# Side-chain replacements in a minibinder against a DUF2059 protein

The target is a DUF2059 domain-containing protein from Pseudomonadota.

Target sequence: MLLTTVVSTQAIYAADWDISRSHRAAIKELLKEMGTYEIISNSVEKGLIKVAKDDAKKAANMRKLVSTLNEEKLDENLIPLYAYYYTKKEAKGMTEFFRSEPGRIMMKSAREKAAGKEKVKLKLTAEQELEVRRFFNSEAGRSFSRNRKFIKQELKYRIGILTTRLMHEYIYPR

Starting binder sequence: KIEKDVKKFFKNVESSLDDDGLDEFMEEFFDDIDDDDDDDDDDDDDDFKEFFREKLERLKRIKKNMKEIMKFLSKLLKILMK

This is the structural model for those sequences.
Amino acid sequence: MLLTTVVSTQAIYAADWDISRSHRAAIKELLKEMGTYEIISNSVEKGLIKVAKDDAKKAANMRKLVSTLNEEKLDENLIPLYAYYYTKKEAKGMTEFFRSEPGRIMMKSAREKAAGKEKVKLKLTAEQELEVRRFFNSEAGRSFSRNRKFIKQELKYRIGILTTRLMHEYIYPR
Amino acid sequence: KIEKDVKKFFKNVESSLDDDGLDEFMEEFFDDIDDDDDDDDDDDDDDFKEFFREKLERLKRIKKNMKEIMKFLSKLLKILMK
Repeated sequence: MLLTTVVSTQAIYAADWDISRSHRAAIKELLKEMGTYEIISNSVEKGLIKVAKDDAKKAANMRKLVSTLNEEKLDENLIPLYAYYYTKKEAKGMTEFFRSEPGRIMMKSAREKAAGKEKVKLKLTAEQELEVRRFFNSEAGRSFSRNRKFIKQELKYRIGILTTRLMHEYIYPR
Repeated sequence: KIEKDVKKFFKNVESSLDDDGLDEFMEEFFDDIDDDDDDDDDDDDDDFKEFFREKLERLKRIKKNMKEIMKFLSKLLKILMK
């Protein structure tokens, strides 16, 4: 019974195993460039620490559980999700943009806003502004914009699977 | 009690994912109309409608499975919190 949910989850993603190696690699590179691994690891940790409330022993258990989270476990959940929504070509286009100077400025500004820091305004030259507009009008940029909400909804489910697996392995180590 | 903690966990996760700063940047850089990829009034875009329909069907299956994930997470969390 405890493994029924895990089996059902893997059956849902059986068709996703047709993802080519080059497509997987493009998605993995994109996830690294977006900082997605850090965002999700931090979200899981903070969420579990809040569940522990002020109980130091429970908080320590949650931190130890989260410490078993690694890139491989994240890849198993994230690569099939992102590969469903982004083609290899789109993922490569996104990675190229996020590596560019205007892309890095954009991502830095977004991260600082998410952390509640002062906005990192401007510093885009007219040329860099055109590069940002070109990206968001491109096939990759439009795909990025269109799919964000679907990805965020599915990420919640994927984080549930990931956290359940972490807890199960922590309670019942093999 | 534990079900409340599981819901709180997912609320916190959802908040973290929604508040990534990119939506605010994109709104500041573009007006709200540019955030809508389908401002074009082409009524005959059946391929685009099929695209969203497929994704919505995927989300429906995911929502159905989410209930089972939350139940299983609750059981495991009860063990951890003892």

All structures and outcomes here are computed predictions, not experimental measurements.

Trial 1. Carrying N12V/F51Y, the binder forms a predicted interaction that roughly matches that of the parent sequence, the best design so far. Val12 rests against target Lys46, Gly47 and Lys50, and Tyr51 hydrogen-bonds to target Asn147, where the old side chains made only glancing contact. The added contacts bring no evident benefit, and the parent stays.

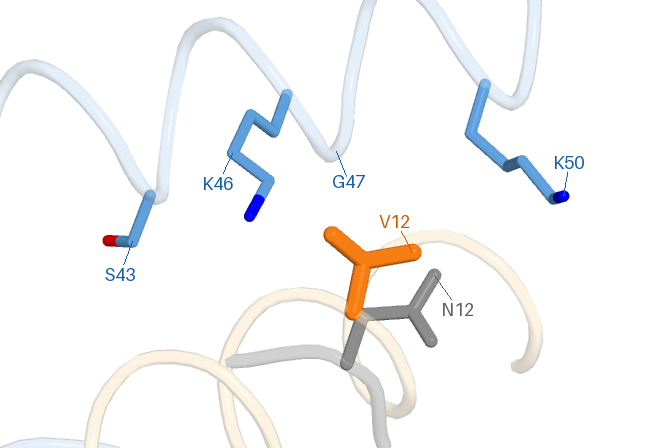
N12V near target Ser43, Lys46, Gly47 and Lys50, with the old side chain gray, the new one orange and target residues blue. In every panel, a dashed line is a polar contact in that particular model; only those that persist from model to model count as bonds in the text.

Trial 2. E28K/I33L yields a binder predicted to be about equivalent to the parent. Lys28 forms a new salt bridge with target Glu129, while Leu33 only grazes the target. Binder Asp23 loses its bridge to target Lys152, so gain and loss may cancel.

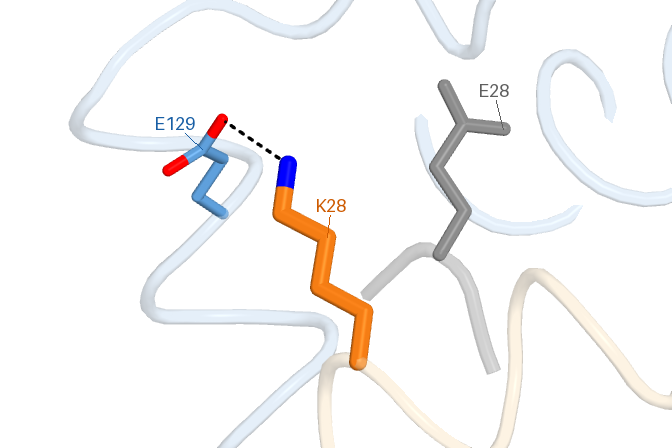
E28K with target Glu129, the old binder superimposed on the new pose.

Trial 3. In the presence of G21L/F29Y, modelled binding appears diminished. Tyr29 keeps the phenylalanine's contacts with target Glu129, Val132 and Arg133. Leu21 meets target Ser109 and Ala110, but binder Leu22 loses target Arg148. A side chain in place of glycine may strain this loop, though the hydroxyl of Tyr29 could also contribute.

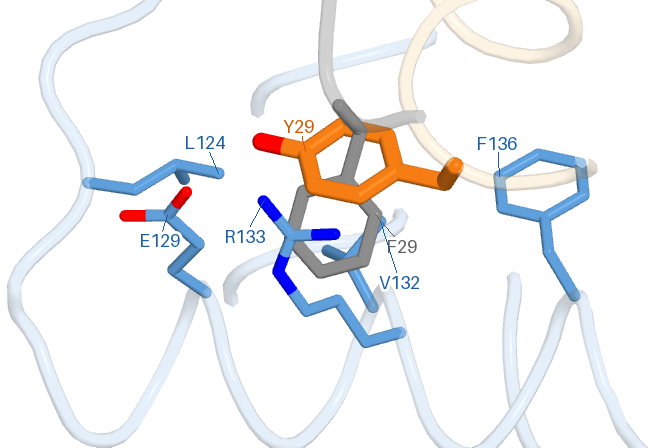
F29Y among target Glu129, Val132, Arg133 and Phe136, the old binder superimposed on the new pose.

Trial 4. With D35L/M66D, the predicted interaction is weaker than the parent's. Loop position 35 has no lasting target contact in either form. Met66 lies against target Lys156 and Tyr157, whereas Asp66 only brushes the tyrosine. A short, charged side chain is probably a poor substitute in this nonpolar contact.

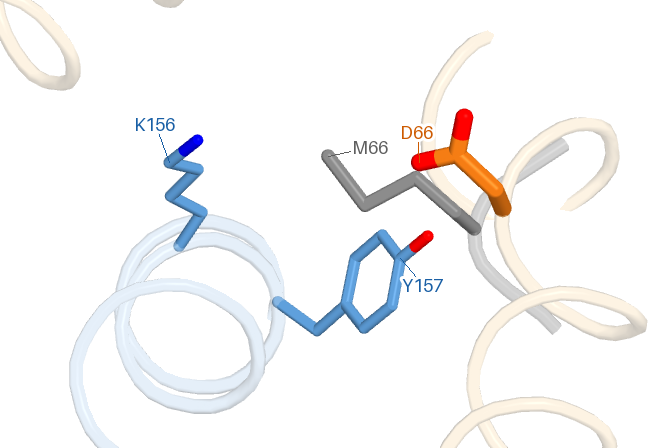
M66D beside target Lys156 and Tyr157.

Trial 5. F9L/I62A yields a far looser binder in prediction, with no reliable pose. In the parent, Phe9 contacts target Gly47, Leu48, Ile159 and Thr163, and Ile62 contacts target Glu154 and Tyr157. Both replacements remove nonpolar bulk, plausibly leaving gaps beneath two binder helices.

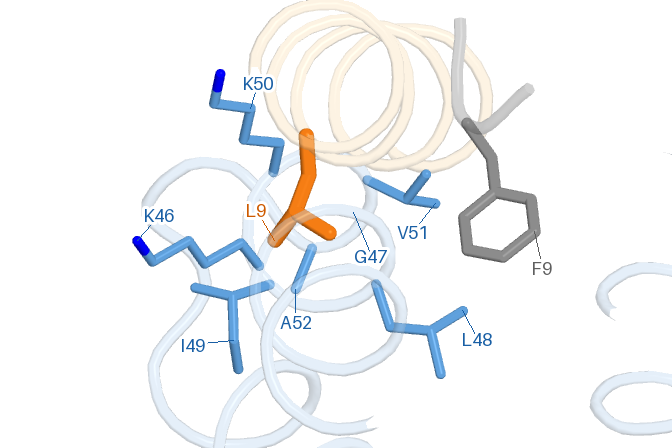
F9L near target Gly47, Leu48 and Val51, the variant overlaid on the earlier pose.

Trial 6. With L17K/E24N, predicted binding appears greatly diminished, and the binder cannot be placed with confidence. Leu17 ordinarily sits on target Leu155 and Ile159, a hydrophobic patch likely to disfavor a charge. Asn24 also removes the acidic side chain beside target Lys113.

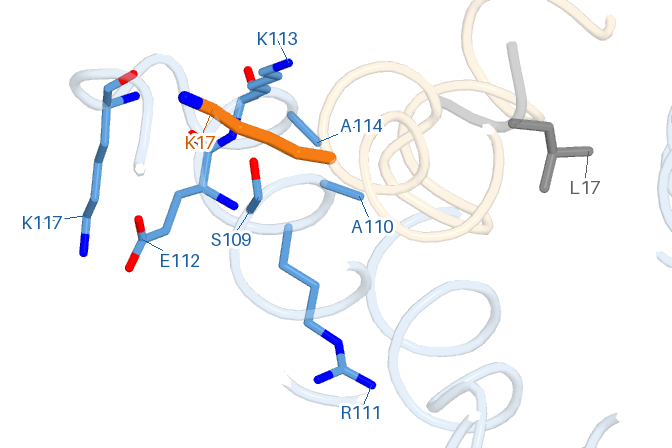
L17K with target Ser109 to Ala114 and Lys117, the variant overlaid on the earlier pose.

Trial 7. Carrying L59M/L76F, the binder about matches the parent in predicted strength. Met59 retains target Phe150 and Gln153, and Phe76 retains target Thr164, Met167, His168 and Ile171. Both sites seem to accept another large nonpolar side chain, but neither replacement is carried forward.

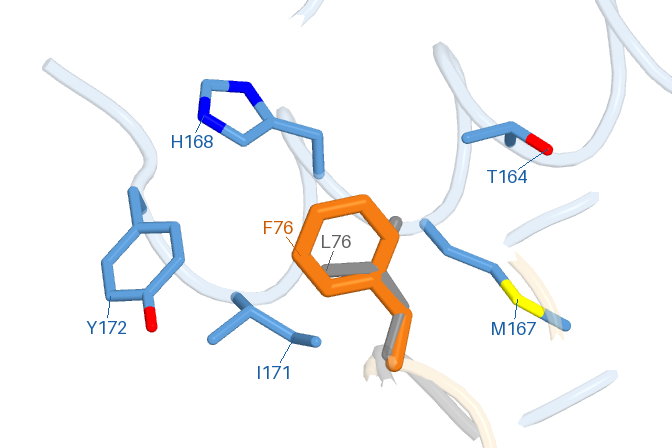
L76F against target Thr164, Met167, His168 and Ile171.

Trial 8. F52I/E54W is predicted to yield a much looser binder. Ile52 gives up the contact that Phe52 makes with target Phe150, while Trp54 leans on target Tyr84, which Glu54 hardly reaches. Binder Phe10 and Met66 both lose target Lys156. The lost aromatic pairing may matter, as may the bulk of tryptophan.

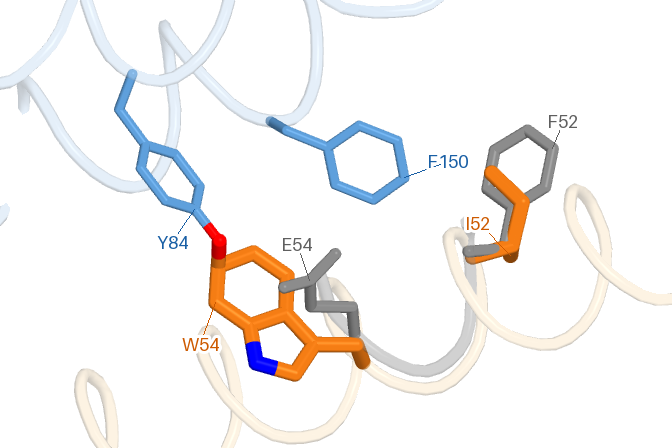
F52I/E54W with target Tyr84 and Phe150.

Trial 9. In the presence of L77P/I79Y, computed binding appears sharply diminished, and no dependable pose emerges. The parent's Leu77 and Ile79 touch target Val51 and Ile171, respectively. Proline cannot donate a backbone hydrogen bond and probably disrupts the binder's last helix, although its effect is not separated from the tyrosine's.

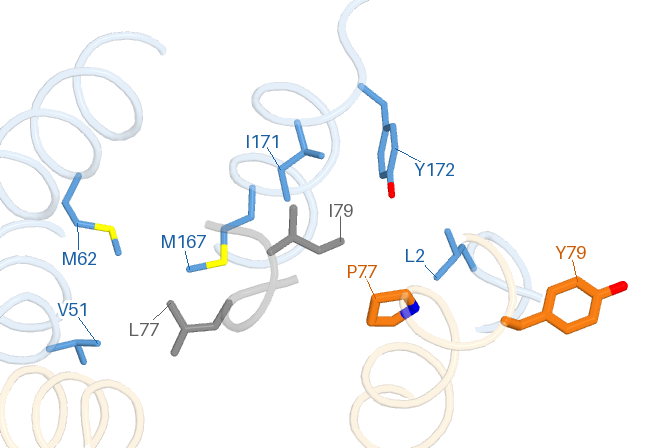
L77P/I79Y near target Val51, Met167 and Ile171, the variant overlaid on the earlier pose.

Trial 10. Carrying K75Y/L80W, the binder forms a much weaker predicted interaction. Trp80 keeps the leucine's contacts with target Met167, Tyr170 and Ile171 and adds Asn61 and Met62; Tyr75 merely skims target Tyr172. Binder Leu73 loses target Thr163, suggesting that the larger ring may nudge the helix out of place.

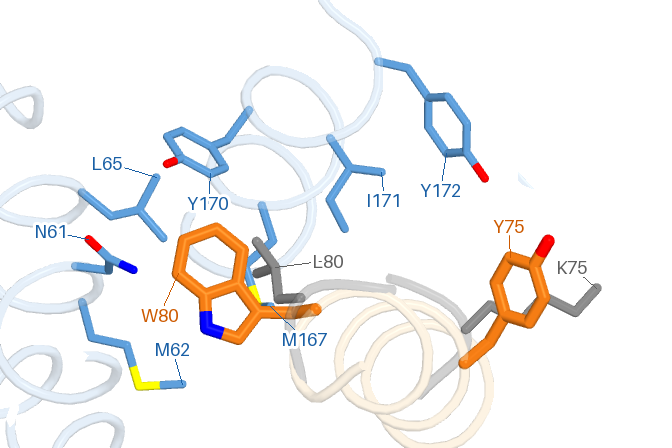
K75Y/L80W with target Asn61, Met62, Met167, Tyr170, Ile171 and Tyr172.

Trial 11. F10R/S16L yields a far looser modelled binder whose position is uncertain. In the parent, Phe10 covers target Lys156 and Gly160, while Ser16 scarcely meets target Ser43. Arginine would bring positive charge close to that lysine, a plausible but unisolated cause.

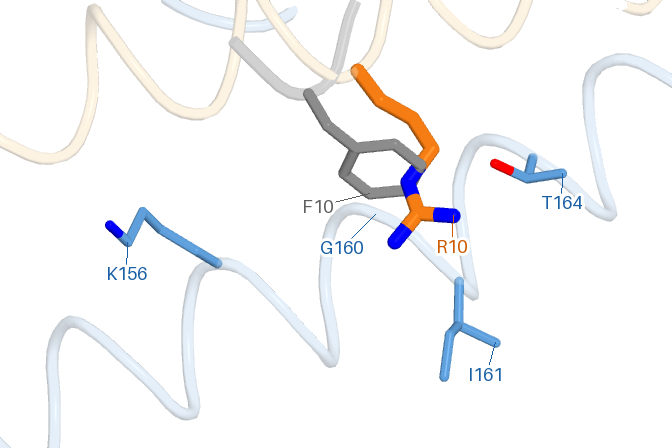
F10R near target Lys156, Gly160, Ile161 and Thr164.

Trial 12. With E14S/F29V, predicted binding appears diminished. Ser14 trades a salt bridge with target Lys156 for a hydrogen bond. Val29 surrenders the phenyl ring's packing against target Glu129, Val132 and Arg133, keeping only marginal contact. Either change could account for the decline.

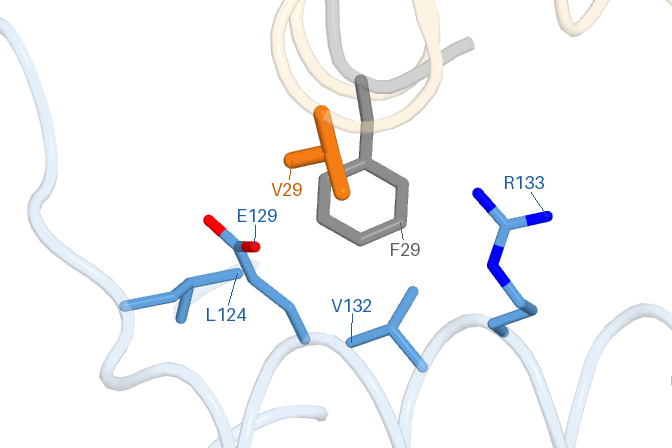
F29V with target Leu124, Glu129, Val132 and Arg133.

Trial 13. Carrying D20Y/M66L, the binder forms a weaker predicted interaction than the parent. Leu66 preserves the methionine's contacts, but Tyr20 forfeits the aspartate's salt bridges with target Arg148 and Lys152. The lost charge is the likelier cause, even though binder Asp18 now pairs with that lysine.

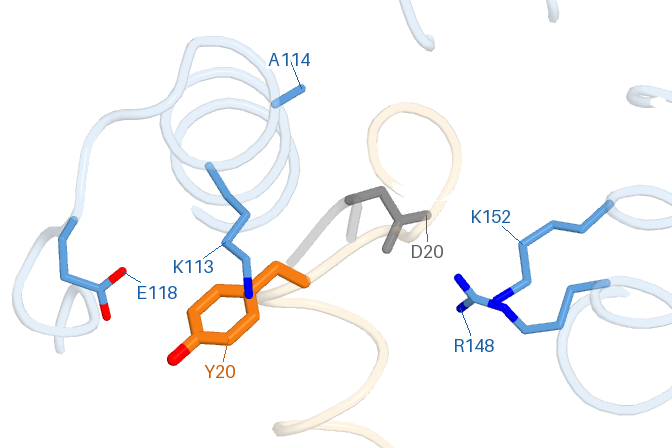
D20Y with target Lys113, Ala114, Arg148 and Lys152.

Trial 14. I69V/L73M yields a binder predicted to be tighter. The smaller Val69 keeps target Tyr157 and Gly160 but loses Ile161 in this model. Met73 retains the leucine's contacts with target Thr163 and Met167 and also reaches Gly160. One helical turn apart, the two replacements may fit the surface better together. This variant becomes the parent sequence.

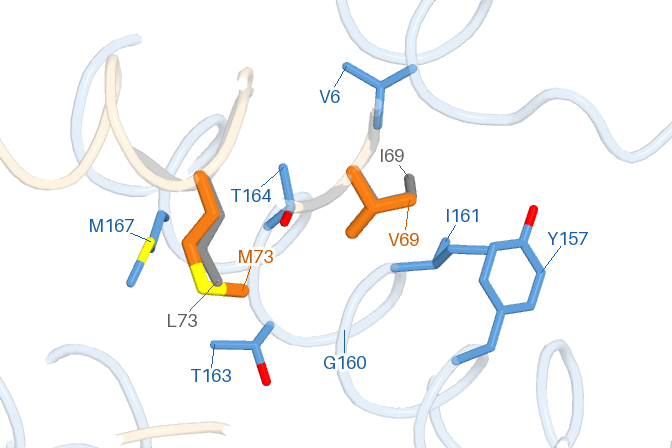
I69V/L73M along target Tyr157, Gly160, Ile161, Thr163 and Met167.

Trial 15. In the presence of D23V/L76Q, modelled binding appears greatly diminished, with no trustworthy pose. Val23 removes an acid that faces target Arg148 and Lys152. Gln76 puts a polar amide where leucine meets target Met167 and Ile171. The earlier tolerance of Phe76 is consistent with a need for nonpolar character there.

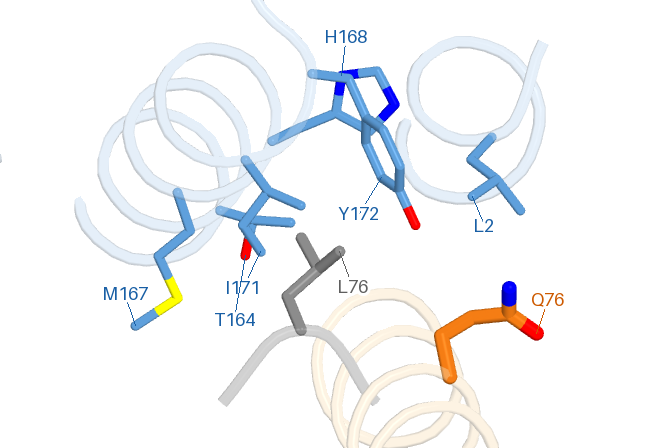
L76Q near target Thr164, Met167, His168 and Ile171, the variant overlaid on the earlier pose.

Trial 16. With D18E/F51L, the predicted interaction roughly matches the parent's, and the parent is kept. Glu18, like the aspartate, only grazes target Lys152. Leu51 loses the phenylalanine's contact with target Arg146. Since tyrosine is also tolerated, position 51 seems peripheral.

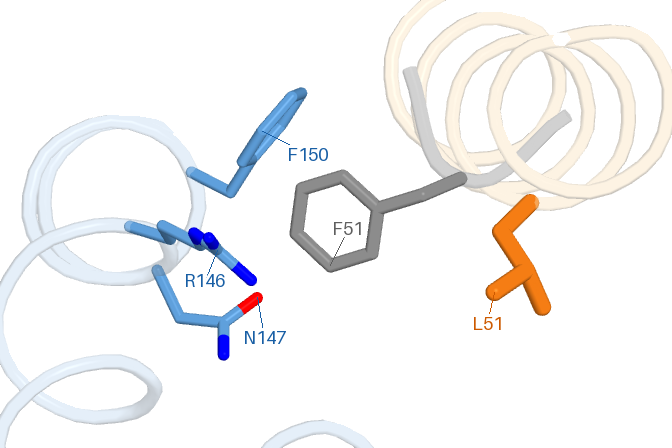
F51L near target Arg146, Asn147 and Phe150.

Trial 17. M66V/M73H yields a much looser binder in prediction. Val66 keeps target Tyr157 and adds Ile161. His73 still meets target Met167 and gains Thr164, but loses Gly160 and Thr163. A rigid, polar ring may suit this site less than leucine or methionine, and valine's low helix propensity could add to the cost.

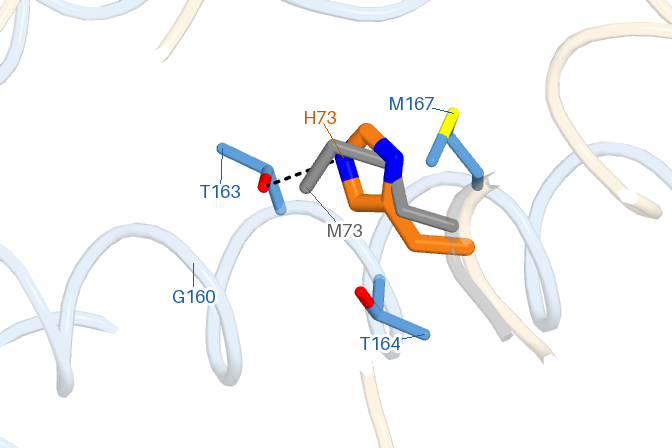
M73H with target Gly160, Thr163, Thr164 and Met167.

Trial 18. In the presence of F10M/V13I, predicted binding appears enhanced. Met10 touches target Lys156 as well as Gly160, the only partner of Phe10 in the current parent. Ile13 keeps the valine's contact with target Ile159 and extends to Ser43, Val44 and Lys156. The pair probably fills the space between these target helices more completely, and both replacements are kept.

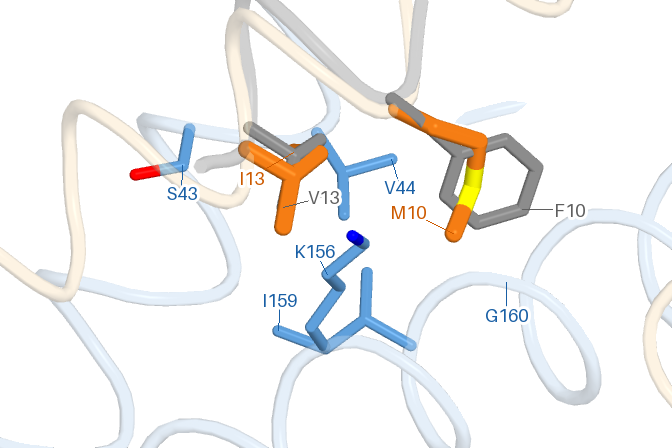
F10M/V13I with target Ser43, Val44, Lys156, Ile159 and Gly160.

The best design overall carries F10M/V13I/I69V/L73M and has a confidently predicted interface.

Final binder sequence: KIEKDVKKFMKNIESSLDDDGLDEFMEEFFDDIDDDDDDDDDDDDDDFKEFFREKLERLKRIKKNMKEVMKFMSKLLKILMK

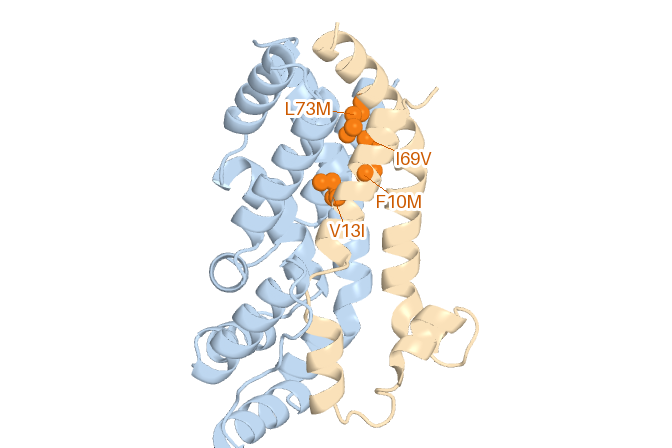
The final complex, with the target pale blue, the binder pale orange and side chains that differ from the start as orange spheres.

The predictions favor close nonpolar packing along the target helix from Phe150 to Ile171, although paired replacements leave individual contributions uncertain. On the binder's first helix, this means phenylalanine at 9, methionine at 10, isoleucine at 13 and leucine at 17. On its last helix, it means Phe52 against target Phe150, nonpolar side chains at 59, 62, 66 and 76, Val69 paired with Met73, and leucines at 77 and 80. Between these helices, the models favor keeping Gly21 and Phe29. Acids suit binder positions 14, 20 and 23, opposite target Lys156, Arg148 and Lys152.

The changes to avoid, on these predictions, are charged or polar groups at the nonpolar sites, loss of those acids, smaller side chains at 9, 29 and 62, proline within the last helix, and tryptophan at 54 or 80. Extra peripheral contacts bring no clear gain; the predicted improvements come from modest reshaping of hydrophobic side chains already in the interface.